Student: The target is a plasmid stabilization protein from Bacteroidota: MTDNYRIIFHPLAEIEYLDSVSWYEDNRTGLGIQFIREIEKKLNIIETNPYLYPIKKQMFREAVIDVFPYVIVYKIYKRKKSITIYSVFHTSRNPALKYRR

The starting nanobody, numbered sequentially, is: QVQLVESGGGLVQAGGSLRLSCAASGSNFSSRILGWYRQAPGKQRELVAAIDPDGRTFYADSVKGRFTLSRDNAKNTVYLQMNSLKPEDTAVYYCNVVTSSGYWGQGTQVTVSS

Tutor: Every structure and outcome here is a computed prediction, with nothing measured in a lab.

Student: What does F58W do in the binder's CDR2?

Tutor: Predicted binding is far weaker. F58 rests against the target's V21, E25 and I33, whereas the mutant cannot be placed reliably. The larger tryptophan ring probably does not fit there, so we keep the starting design.

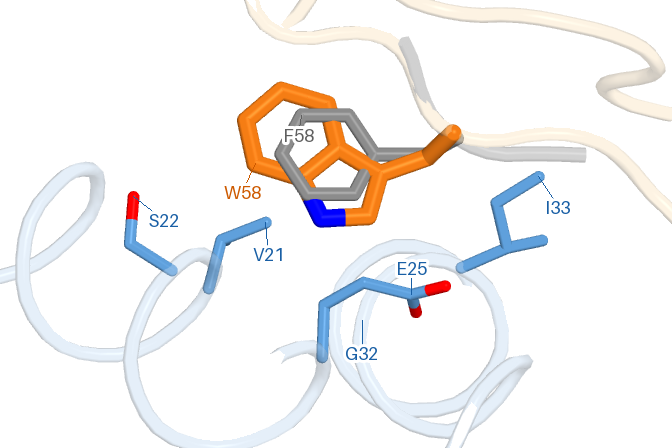
F58W near target V21, E25 and I33, with the old side chain gray, the new one orange and target residues blue. Only one of the repeated predictions is pictured each time, with dashes for its possible hydrogen bonds; a bond that most other predictions lack is treated as absent in the text.

Student: And S101K, in CDR3?

Tutor: Computed binding goes up. Serine only grazes the target's I7 and E47, while lysine lies against I7 and hydrogen-bonds to target N44. Its length and charged tip plausibly suit this partly greasy, partly acidic patch. This mutant becomes the working design.

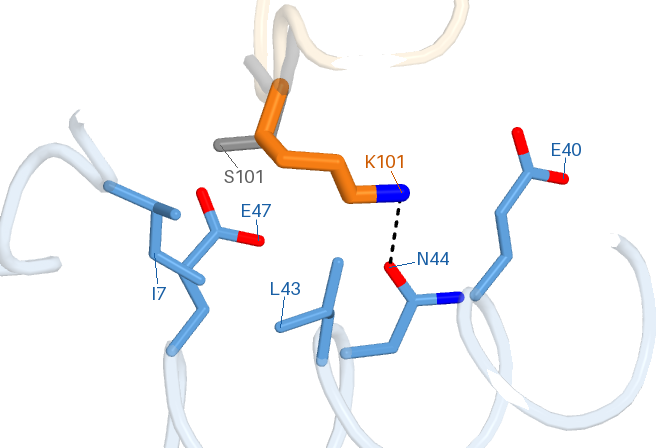
S101K with target I7, N44 and E47.

Student: What about I33L, in CDR1?

Tutor: Predicted binding is stronger, and the edit is carried forward. Both side chains touch the target's L18, and binder Y103 now meets target R6. Leucine branches farther from the backbone and may sit more comfortably, though the contacts reveal little.

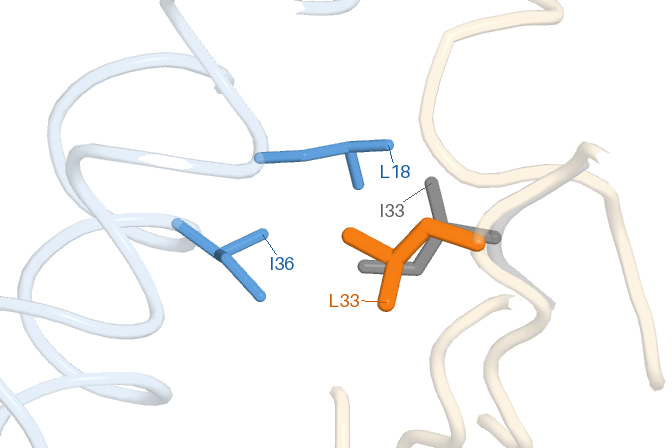
I33L with target L18 and I36.

Student: How does L33I/V98L/K101T fare?

Tutor: Computed binding drops sharply. In CDR3, L98 adds target I36 to valine's contact with Y17. However, T101 keeps only target L43, losing the I7 contact, N44 hydrogen bond and E47 salt bridge that lysine has in the working design. That loss and the reversal of I33L are plausible causes, but the edits cannot be separated.

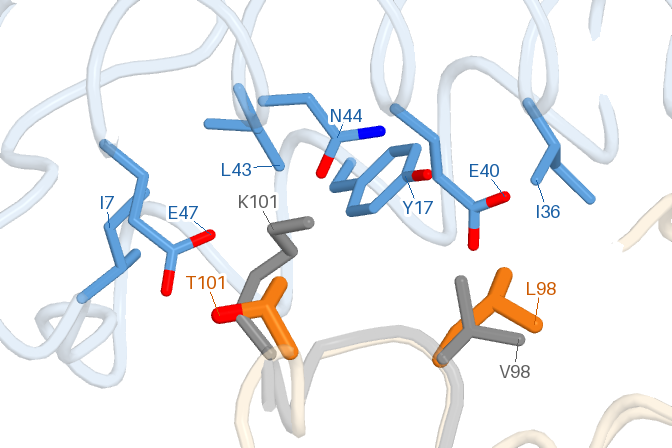
K101T and V98L with target Y17, I36, N44 and E47.

Student: What about V98I alone?

Tutor: It is predicted to be harmless, but no improvement. Isoleucine's extra carbon reaches target I36 while keeping Y17, so an added hydrophobic contact need not pay off. The working design retains valine.

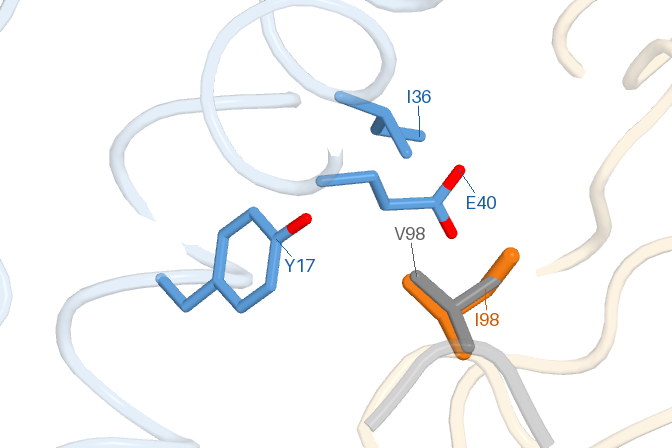
V98I with target Y17 and I36.

Student: And D52E/F58L/Y59I, all in CDR2?

Tutor: Computed binding hardly moves, so none is adopted. The longer E52 settles against target S22. L58 holds target E25 and I33 but gives up V21 and S22, and position 59 remains peripheral. Binder K64 also leaves target T29. A smaller hydrophobic residue at 58 seems tolerable, at least in this company.

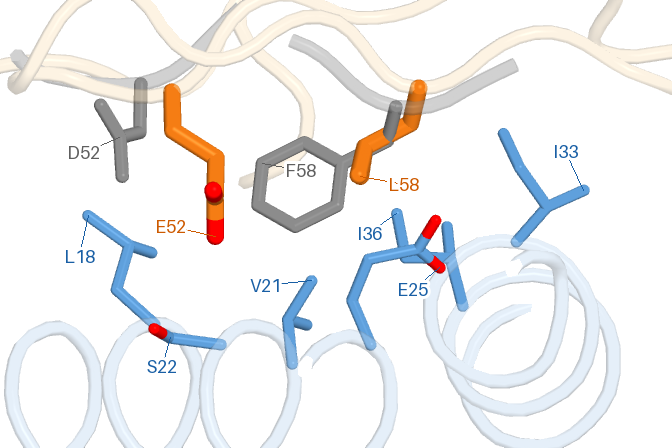
F58L and D52E with target V21, S22, E25 and I33.

Student: What happens with R32H/R56T/K101Y?

Tutor: Predicted binding is much weaker. In CDR1, H32 trades a salt bridge with target E14 for a hydrogen bond. In CDR2, T56 loses arginine's hold on target S22, E25 and D26. Y101 lies across a broad patch but lacks lysine's salt bridge to target E47. Despite new contacts from binder L33 and D52, removing three positive charges facing acidic residues probably costs too much.

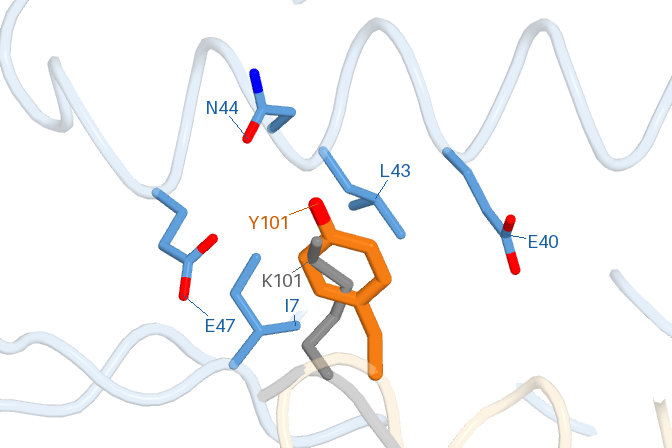
K101Y with target I7, E40, L43, N44 and E47.

Student: And R32D/P53E/F58P?

Tutor: Computed binding falls steeply, and no dependable pose emerges. Aspartate could repel target E14, glutamate replaces a CDR2 proline resting on hydrophobic target L18, and P58 removes the aromatic ring. Any of these could be responsible.

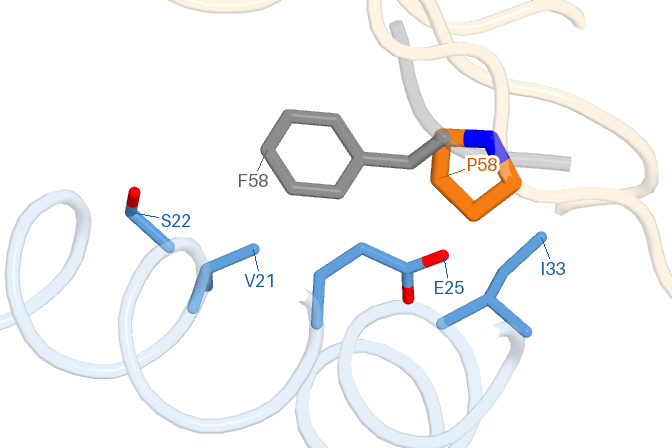
F58P with target V21, S22, E25 and I33.

Student: What does Y59R do?

Tutor: Predicted binding is about the same, and the working design stands. Arginine, like tyrosine, only skims the target's G30 and I33. Binder Y103 loses target R6 at no apparent cost.

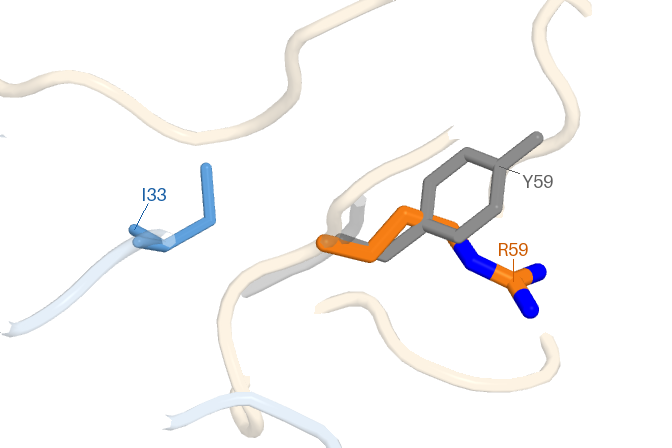
Y59R beside target I33.

Student: And Y59E?

Tutor: That edit is predicted to be harmful. Glutamate skims the same target residues, while the binder's K101 loses target L43. The local contacts don't explain the decline, though negative charge may be unwelcome against a surface so rich in acids.

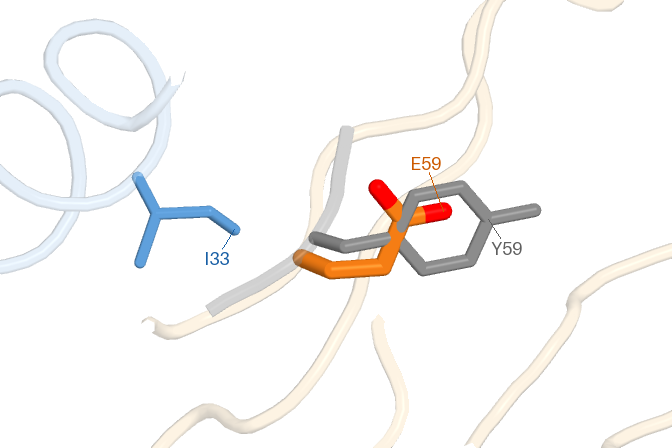
Y59E beside target I33.

Student: How about R32I?

Tutor: Computed binding goes down. Isoleucine cannot form arginine's salt bridge with target E14 and finds no lasting contact. Binder F58 and K101 also lose target S22 and L43, respectively. This single edit suggests that the charge pair matters.

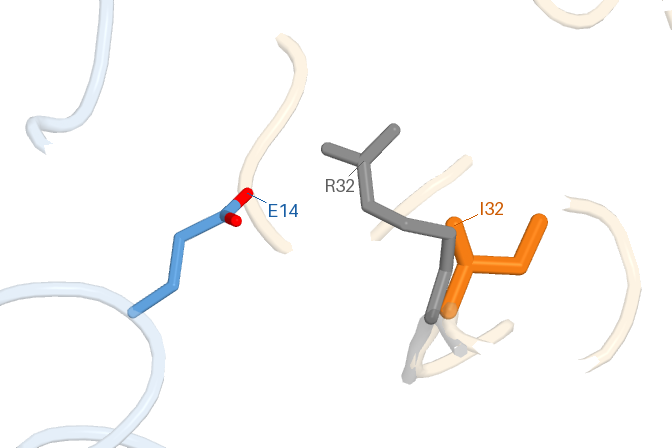
R32I with target E14.

Student: What about T99I, in CDR3?

Tutor: Predicted binding is essentially unchanged, so threonine stays. Both residues touch the target's F9, E14 and Y17. Isoleucine gives up the hydrogen bond to E14 but reaches L18, and neighboring contacts shuffle. Added hydrophobic packing may offset the lost polar bond.

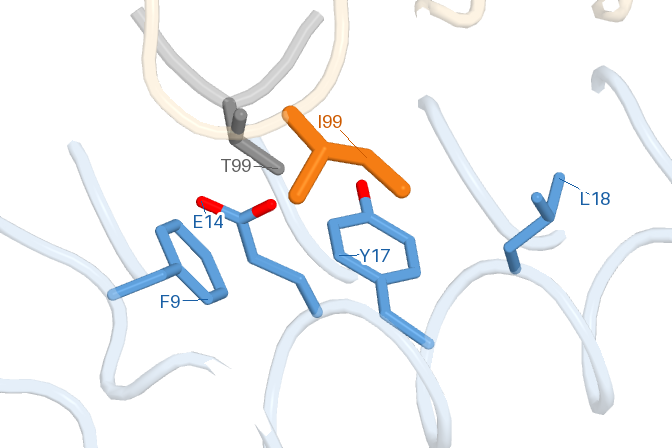
T99I with target F9, E14, Y17 and L18.

Student: And D54R/V98I/S100G?

Tutor: Computed binding goes up, making this the working design. I98 again touches target Y17 and I36, while positions 54 in CDR2 and 100 in CDR3 have no consistent contact before or after. Binder K101 gains a salt bridge with target E40 and leaves I7 and L43, and binder T99 leaves target F9. V98I alone makes no difference, so added positive charge, glycine's flexibility or the combination may be responsible.

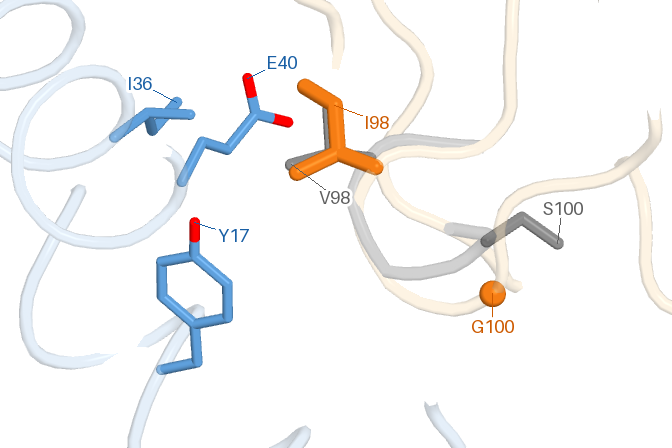
V98I and S100G with target Y17, I36 and E40.

Student: What comes of L33K/F58T/I98H?

Tutor: Predicted binding is far weaker, with no trustworthy placement on the target. The old side chains cover target L18, V21, I33, Y17 and I36. Making all three more polar probably dismantles the hydrophobic center of the interface, though no single edit can be blamed.

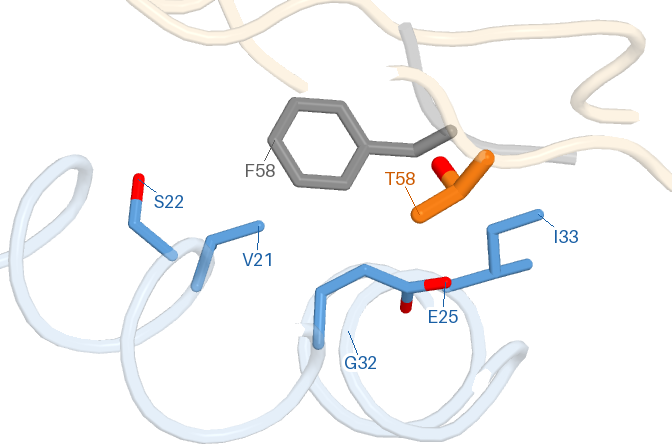
F58T with target V21, E25 and I33.

Student: And S31T/L33Q/R56F?

Tutor: The combination is predicted to be harmful. CDR1 position 31 still just brushes target E14, and Q33 keeps target L18, now with a polar side chain. F56 loses target E25 and the D26 salt bridge. Binder R54 gains bonds to target D19 and S22, apparently too little to compensate.

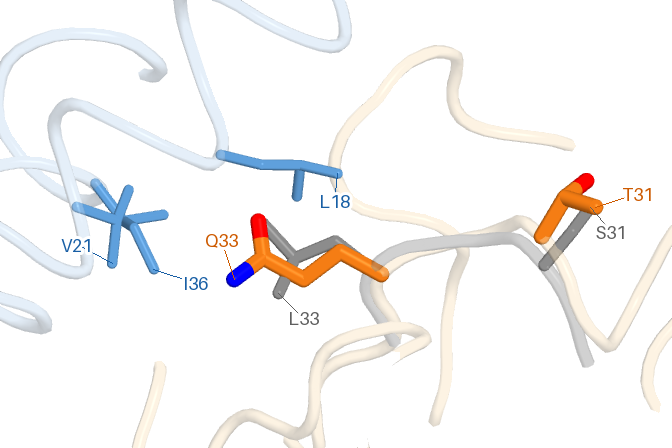
L33Q and S31T with target L18, V21 and I36.

Student: What about R32N?

Tutor: Computed binding goes down. Short, neutral asparagine scarcely reaches target E14, and binder K101 loses its salt bridge to target E40, although binder L33 gains target I36. As with isoleucine, the missing charge pair is the likely cause.

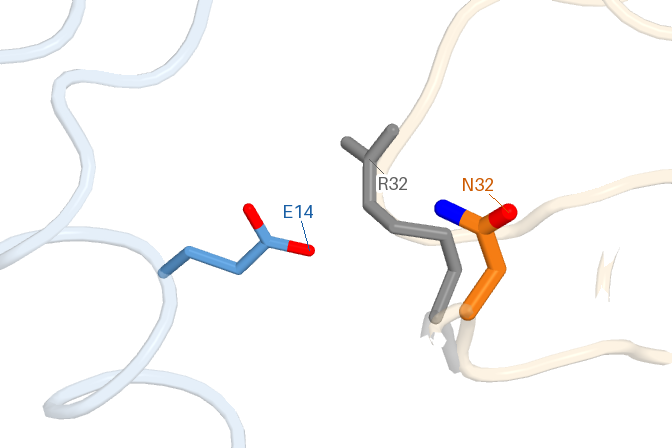
R32N with target E14.

Student: Which design is best overall, and what does this target want?

Tutor: The best carries I33L/D54R/V98I/S100G/S101K, with much stronger predicted binding than the start: QVQLVESGGGLVQAGGSLRLSCAASGSNFSSRLLGWYRQAPGKQRELVAAIDPRGRTFYADSVKGRFTLSRDNAKNTVYLQMNSLKPEDTAVYYCNVITGKGYWGQGTQVTVSS

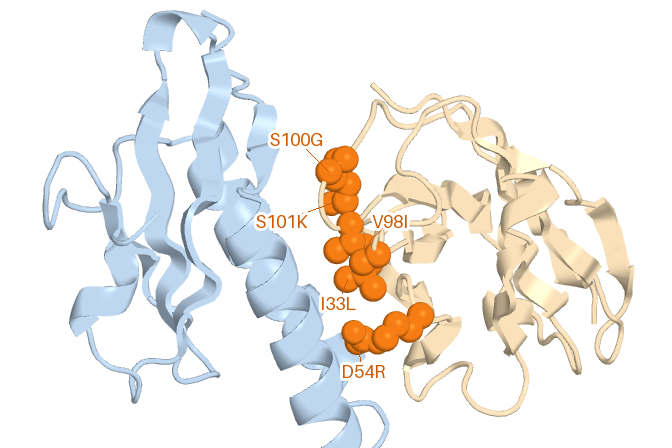
The final complex, with the target pale blue, the binder pale orange and side chains differing from the start as orange spheres.

Tutor: The predictions favor a hydrophobic center against the target's helices, ringed by positive charges. In the center, that means binder L33 and P53 on target L18, phenylalanine at 58 against target V21 and I33, and valine or isoleucine at 98 on target Y17. Position 99 accepts threonine or isoleucine.

Around it, they favor binder R32 facing target E14, K101 near target E40 and E47, and R56 facing target D26, though R56 is only ever changed alongside other residues. The framework contributes too, with binder Y37 on target E40, E46 paired with target R37, and L47 on target I33 and I36, but no mutant tests these.

The predictions argue against tryptophan at 58, glutamate at 59, losing arginine at 32, and making several central residues polar at once.